# Fitting a minibinder to a thiazole biosynthesis protein

A phenylalanine in one of the target's loops lay at the heart of this site, with side chains from two binder helices gathered around its ring. The target was a 4-methyl-5(B-hydroxyethyl)-thiazole monophosphate biosynthesis protein from Mycoplasmatota, or possibly one domain of it, and the binder was a 63-residue miniprotein. All structures and outcomes here were computed, not measured, and real binding may differ.

Target sequence: MKILVLVHNHFNDIELGTTLAILSKWPSISKITIYNPDSTIKQVVGQCNVLKLDVEHTFNFDEYDAIFIPGGKGAQTLRKDTKSIEIIKKFRANKQKYIFAICDAPNVLYENKIIDDNISYSSYPIDTPFLFGAKRTEALATVDGNIVTGRSPYATFEFAFKILETLFKNNLEEVAKYKKALKGE

Starting binder: NLLNPEERIDKLEMLRKALATLIQDAAEENKGGPPSPRQKENIRMARELIEKVERGEAYDQTF

Predicted complex (target, then binder):
Amino acid sequence: MKILVLVHNHFNDIELGTTLAILSKWPSISKITIYNPDSTIKQVVGQCNVLKLDVEHTFNFDEYDAIFIPGGKGAQTLRKDTKSIEIIKKFRANKQKYIFAICDAPNVLYENKIIDDNISYSSYPIDTPFLFGAKRTEALATVDGNIVTGRSPYATFEFAFKILETLFKNNLEEVAKYKKALKGE
Amino acid sequence: NLLNPEERIDKLEMLRKALATLIQDAAEENKGGPPSPRQKENIRMARELIEKVERGEAYDQTF
Repeated sequence: MKILVLVHNHFNDIELGTTLAILSKWPSISKITIYNPDSTIKQVVGQCNVLKLDVEHTFNFDEYDAIFIPGGKGAQTLRKDTKSIEIIKKFRANKQKYIFAICDAPNVLYENKIIDDNISYSSYPIDTPFLFGAKRTEALATVDGNIVTGRSPYATFEFAFKILETLFKNNLEEVAKYKKALKGE
Repeated sequence: NLLNPEERIDKLEMLRKALATLIQDAAEENKGGPPSPRQKENIRMARELIEKVERGEAYDQTF
């Protein structure tokens, strides 16, 4: 399983860092690529100034099984980034590929018709309820087929484990054991 | 916190695009007929928020 992380400056450090830390310890996740389509950006920095990540500017689309989009103030840049939106649309058009988005990122997906009114999703409750989809939920994390969404930075643990459960349906007992170990239980 | 000047510019740009899309989608869905009650309410809320941001009364919602 190979994951492309589409990220902008001022991403939420909790959402990106915690999700990647949880996913990176799973043996079947063999590659995680930190990506931004703007070749002038060599590094992205989180909105909390805690995480700083080098980014790649090219990838082979057929290689990746999933795209992950964190939230934060970076979602405002994503809203204006037509190259990034077209990449996510390309993943959405392929039913064998997964989309993971958290916080304000799912709102961007709905606004761009990547998520439509037939898809259930979680998102951050920003001050534009008139832009929310008909099946937006109040849950910390929502799974709808190949789309996994999270509500907020606080939801990141539940979001990450919903990703693992969705990707590894034949290993749910091992996912549950990993979750208990992470809680120190 | 209230939006700073740069945040207000970005917010207004997003909201004006959203309002234009709401109006266009309503026209296409209704084939030139009037908007539904839900569509009217969404358009009204979008205009109200635009005015609030223009007055400098909107708050930062980002995390």

That phenylalanine was the target's F130, contacted by L15 on binder helix 1 and by N42, M45, A46 and L49 on helix 2. Next to it, the target's L131 met the binder's A18. Binder residues E7, D10 and K11 formed salt bridges with the target's K73, K80 and D127, respectively, and the binder's tail, Q61 to F63, lay along a neighbouring stretch of surface.

Each design made one edit to the running best, which at first was the starting binder. Edited positions always belong to the binder.

## The helices facing F130 and L131

The binder bearing A18->F was predicted to perform far worse than the running best. Alanine's methyl group on helix 1 had rested against the target's L131, whereas the phenylalanine variant could not be placed with confidence. There were thus no new contacts to read, but a plausible inference is that the helix sat too close to the target to admit a larger side chain.

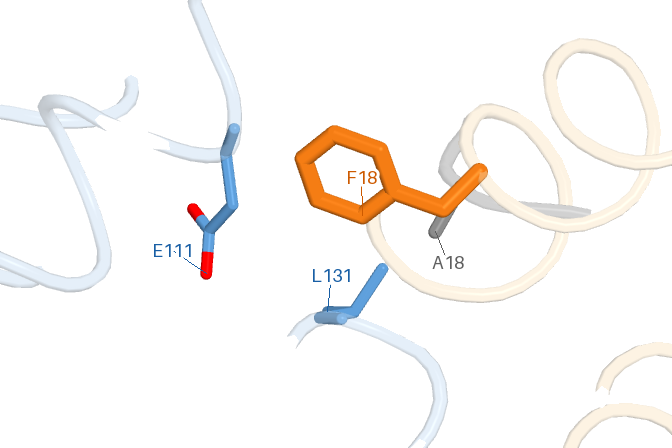
The A18->F edit beside target E111 and L131, with the old side chain in gray, the new one in orange and target residues in blue. The close-ups each come from a single predicted structure, whose polar contacts are dashed; only those that persist from model to model count as bonds in the text.

For L22->A, the computed verdict was weaker binding. The leucine, one turn further along helix 1, had only grazed the target's F130, and the alanine variant had no reliable pose. So faint a contact hardly explains the loss, although leucine's bulk may also have helped support the binder's fold.

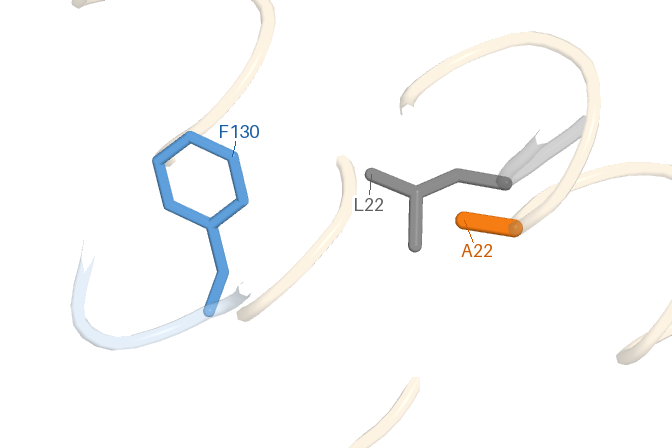
The L22->A edit beside target F130.

Under A46->F, predicted binding was severely impaired. This helix 2 alanine had lain against the target's F130, and with phenylalanine the position of the binder became uncertain. Two aromatic rings can pack well together, but only if there is room, and F130 may already have filled the space over the alanine. The starting binder remained the running best.

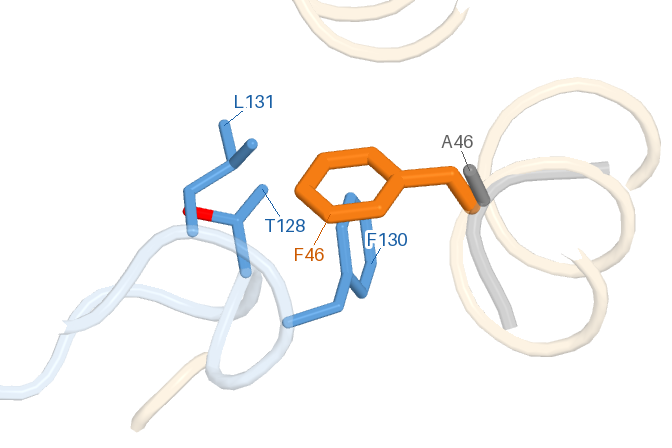
The A46->F variant laid onto the earlier design's pose, with target T128, F130 and L131.

## The tail and the near end of helix 2

The F63->I variant was expected to associate with the target more readily than the running best. The terminal phenylalanine had contacted the target's Y124 and P153, with a backbone hydrogen bond to G72. Isoleucine gave up that bond but kept the nonpolar contacts, while the binder's Q61 gained a hydrogen bond to the backbone of target D127. The more compact side chain perhaps let the tail settle more comfortably. This edit was carried forward.

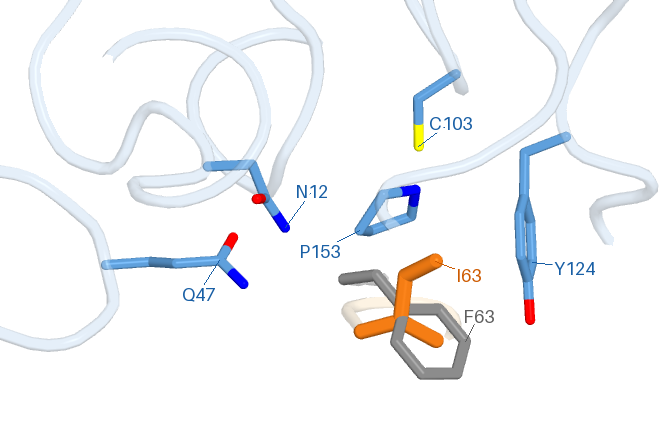
The F63->I edit among target N12, Q47, C103, Y124 and P153.

For the R38->A variant, modelled binding deteriorated. Neither arginine nor alanine at this helix 2 position touched the target consistently. The differences appeared in the tail, where Q61 lost its contact with target I126 and its new hydrogen bond to D127. The long side chain may have steadied the binder indirectly, though the contacts did not show how.

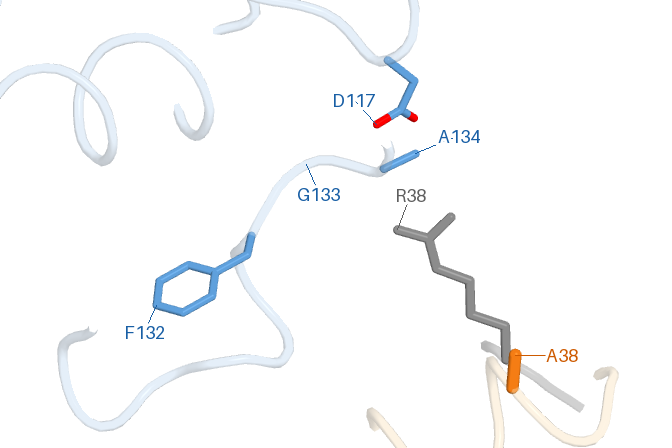
The R38->A edit near target D117, F132, G133 and A134.

T62->G read as a loss in predicted affinity. The tail's threonine had leaned on the target's K73, while glycine merely brushed K73 and Q47. Glycine offers no side chain to pack and makes a backbone more flexible, and either could have loosened the tail. The running best still carried only F63->I.

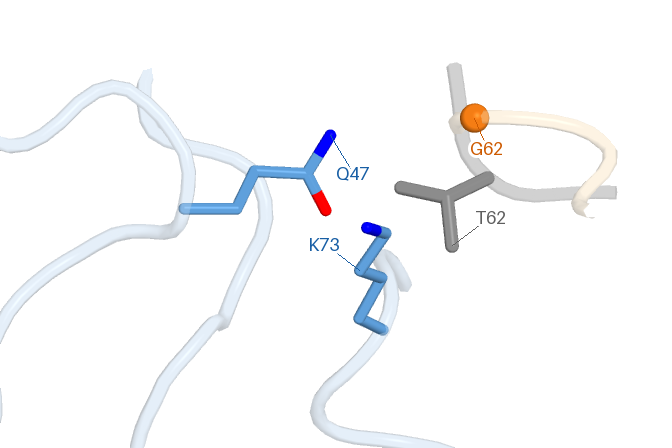
The T62->G edit beside target Q47 and K73.

## The middle of helix 1

The binder bearing A18->I fell far behind the running best in the prediction. Isoleucine reached the target's F130 as well as L131, and the binder's M45 picked up target P129. However, the salt bridges from binder E7 and D10 to target K73 and K80 disappeared, as did the contact between binder Q61 and target I126. As with phenylalanine, the extra bulk probably disturbed the seating of the helix. Local contacts can come at the expense of distant ones.

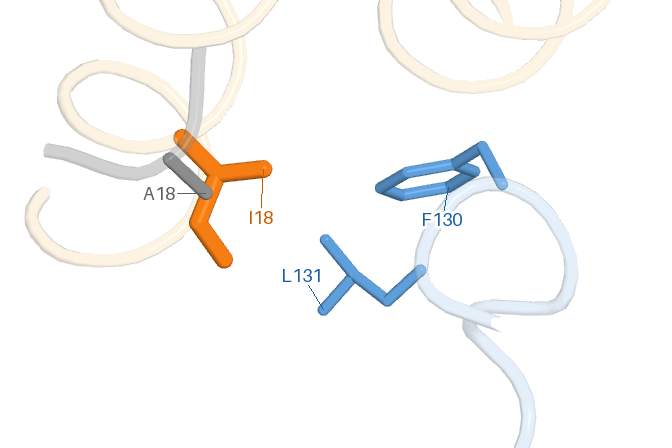
The A18->I edit beside target F130 and L131.

The computed verdict on M14->W was much stronger binding. Methionine had made only glancing contact with the target's T128 and L131. Tryptophan packed against both and extended to R79 and E111. Further along helix 1, L22 now met target L131 and D25 formed a salt bridge with target K113, although L15 left F130.

The broad indole ring likely filled space that methionine had left open. Such a ring can suit a partly charged surface, since arginine and glutamate both have nonpolar stems to lie against. M14->W joined F63->I in the running best.

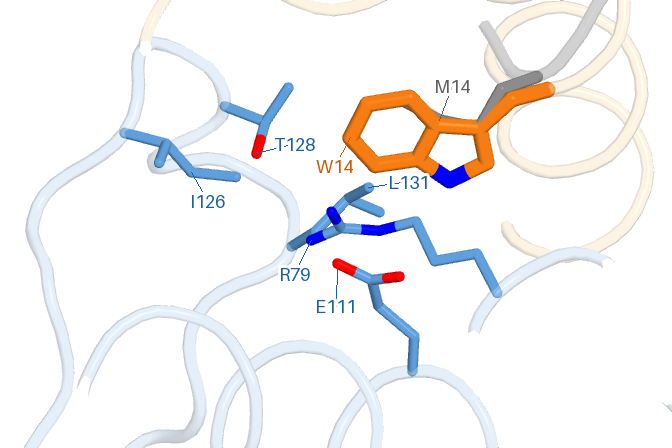
The M14->W edit among target R79, E111, I126, T128 and L131.

With W14->Y, binding was predicted to be impaired. Tyrosine still contacted the target's R79, E111 and L131, and it added a hydrogen bond to E111, but it lost T128. The new bond apparently did not make up for the smaller ring, which suggests that coverage mattered more here than polar pairing. Tryptophan stayed.

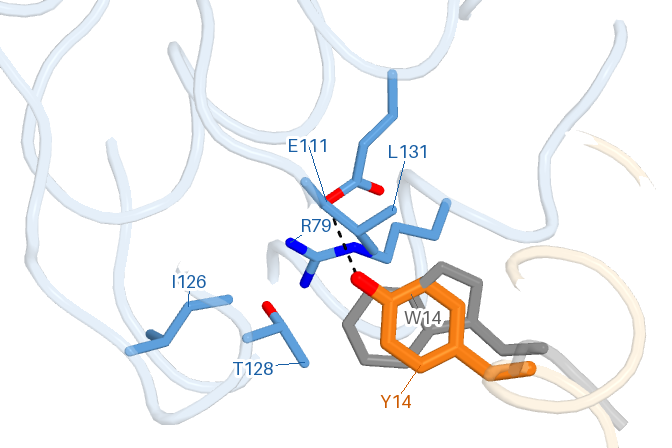
The W14->Y edit among target R79, E111, I126, T128 and L131.

## Along the target's loop from D127 to A134

The R38->M variant was expected to associate about as readily as the running best. In the tryptophan-bearing binder, R38 lay against the target's A134, whereas methionine found no lasting partner. Neither that contact nor the positive charge therefore seemed essential. Unlike alanine, methionine retained much of arginine's length.

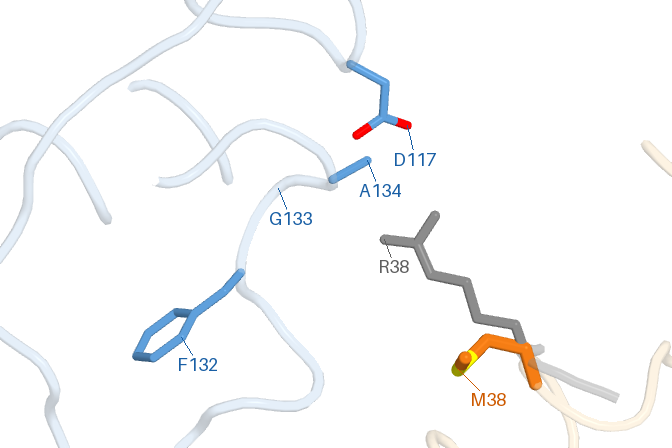
The R38->M edit near target D117, F132, G133 and A134.

For the R38->K variant, modelled binding was essentially unchanged. Lysine also lacked the contact with target A134, and like methionine it is long and flexible, which seemed to be enough. Neither replacement was adopted.

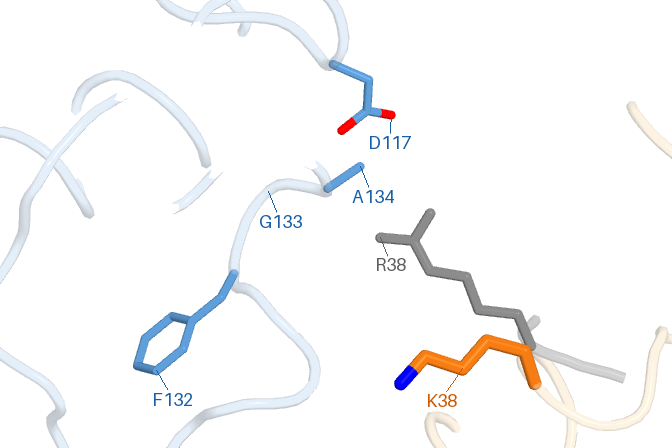
The R38->K edit near target D117, F132, G133 and A134.

M45->V pointed to a drop in predicted affinity. Both side chains contacted the target's F130 from helix 2, but with valine the binder's L22 came away from target L131. Valine is shorter, branches close to the backbone and is less at home in a helix, so it may have altered how the two helices met the loop.

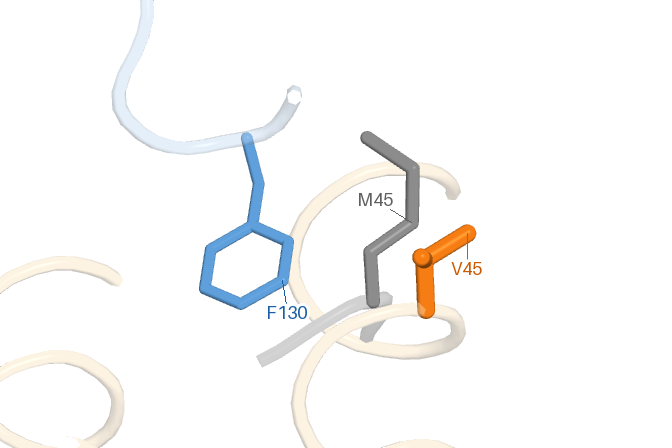
The M45->V edit beside target F130.

The binder bearing L22->I was predicted to perform like the running best. Isoleucine kept leucine's contact with the target's L131, and the binder's L15 returned to F130. Taken with the alanine result, this suggested that position 22 needed nonpolar bulk but tolerated a change of shape. Leucine was retained.

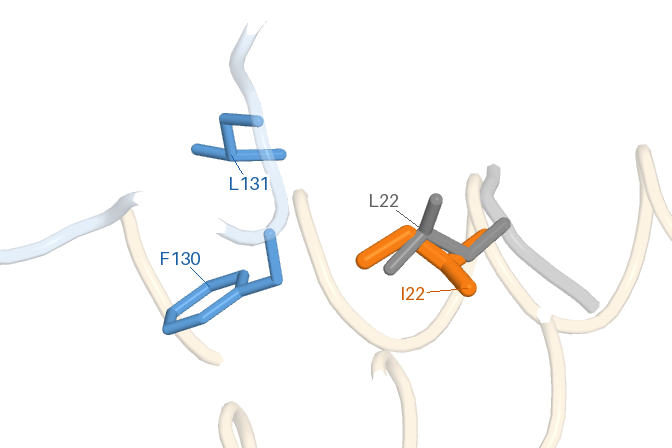
The L22->I edit beside target F130 and L131.

For R38->N, the computed verdict was a large loss of binding. Asparagine did not keep arginine's contact with target A134, and the binder's L22 lost L131, while I63 gained a backbone hydrogen bond to target Q47. Losing A134 could hardly be the whole cause, since methionine and lysine had done without it. Both short replacements had fared badly and both long ones had held level, so length probably mattered. Asparagine's low helix propensity may have added to the cost.

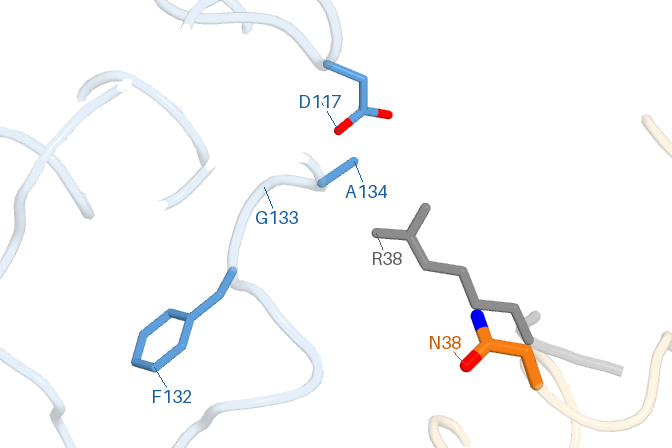
The R38->N edit near target D117, F132, G133 and A134.

Under L49->N, predicted binding weakened. This helix 2 leucine had packed against the target's D127 and F130. Asparagine still touched F130 and hydrogen-bonded to the backbone of D127. Elsewhere, binder L15 regained F130 and R38 bonded to the backbone of target F132, but Q61 lost target I126. An amide must shed water to enter an interface, and the new bonds probably did not repay that cost and the loss of leucine's nonpolar surface.

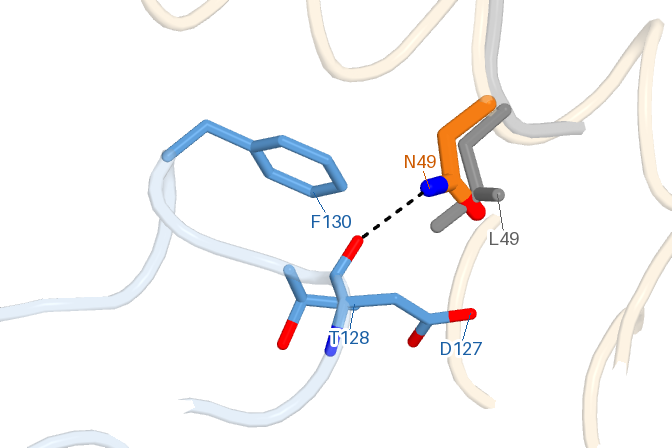
The L49->N edit beside target D127, T128 and F130.

The W14->D variant was expected to associate far less readily than the running best. Aspartate abandoned tryptophan's packing on target R79, E111, T128 and L131 in exchange for a salt bridge with K80. The binder's D10 lost its own bridge to that lysine, E7 lost K73, and Q61 lost I126. New hydrogen bonds from binder R38 to the backbone of target F132, and from the I63 backbone to target Q47, did not compensate. A small charged group likely left unfilled the space that the indole had covered.

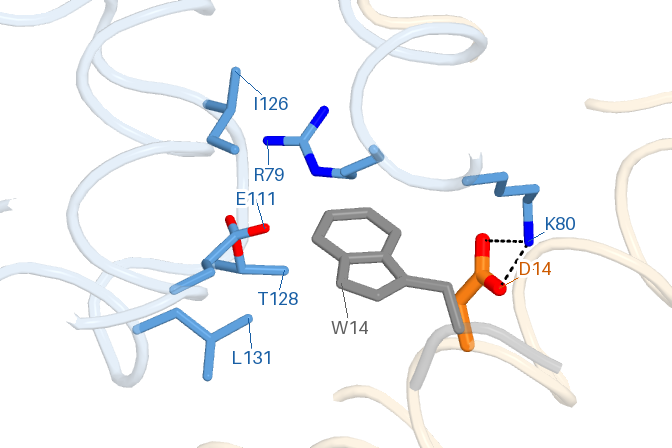
The W14->D edit among target R79, K80, E111, I126, T128 and L131.

## The complete interface

The best design overall carried M14->W/F63->I. It was predicted to bind far better than the starting binder, with a confidently modelled interface in which I63 also reached the target's C103.

Final binder: NLLNPEERIDKLEWLRKALATLIQDAAEENKGGPPSPRQKENIRMARELIEKVERGEAYDQTI

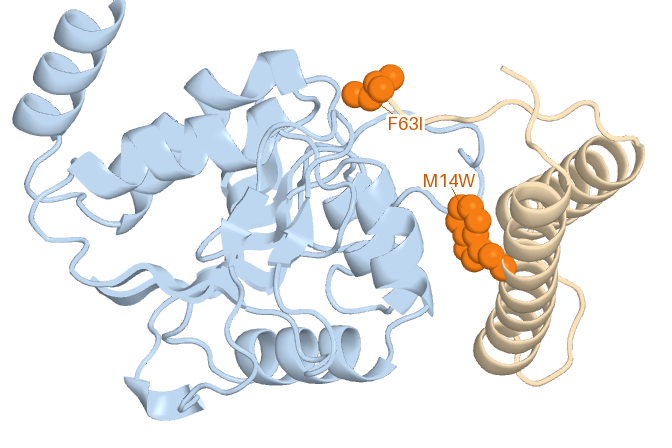
The whole final complex, with the target in pale blue, the binder in pale orange and the side chains that differ from the start as orange spheres.

For this target, the predictions favored a broad aromatic side chain at binder position 14, with tryptophan spanning target R79, E111, T128 and L131. Around target F130 and L131, they favored alanine at binder positions 18 and 46, leucine or isoleucine at 22, methionine at 45 and leucine at 49. Position 38 did best with a long side chain, charged or not. In the tail, threonine was preferred to glycine at 62, and isoleucine to phenylalanine at 63, against target Y124 and P153. Salt bridges from binder E7, D10, K11 and D25 accompanied this packing, though those residues were never edited.

The predictions argued against adding bulk at 18 or 46, shortening 22, 38 or 45, and trading packed surface at 14 or 49 for a hydrogen bond or salt bridge.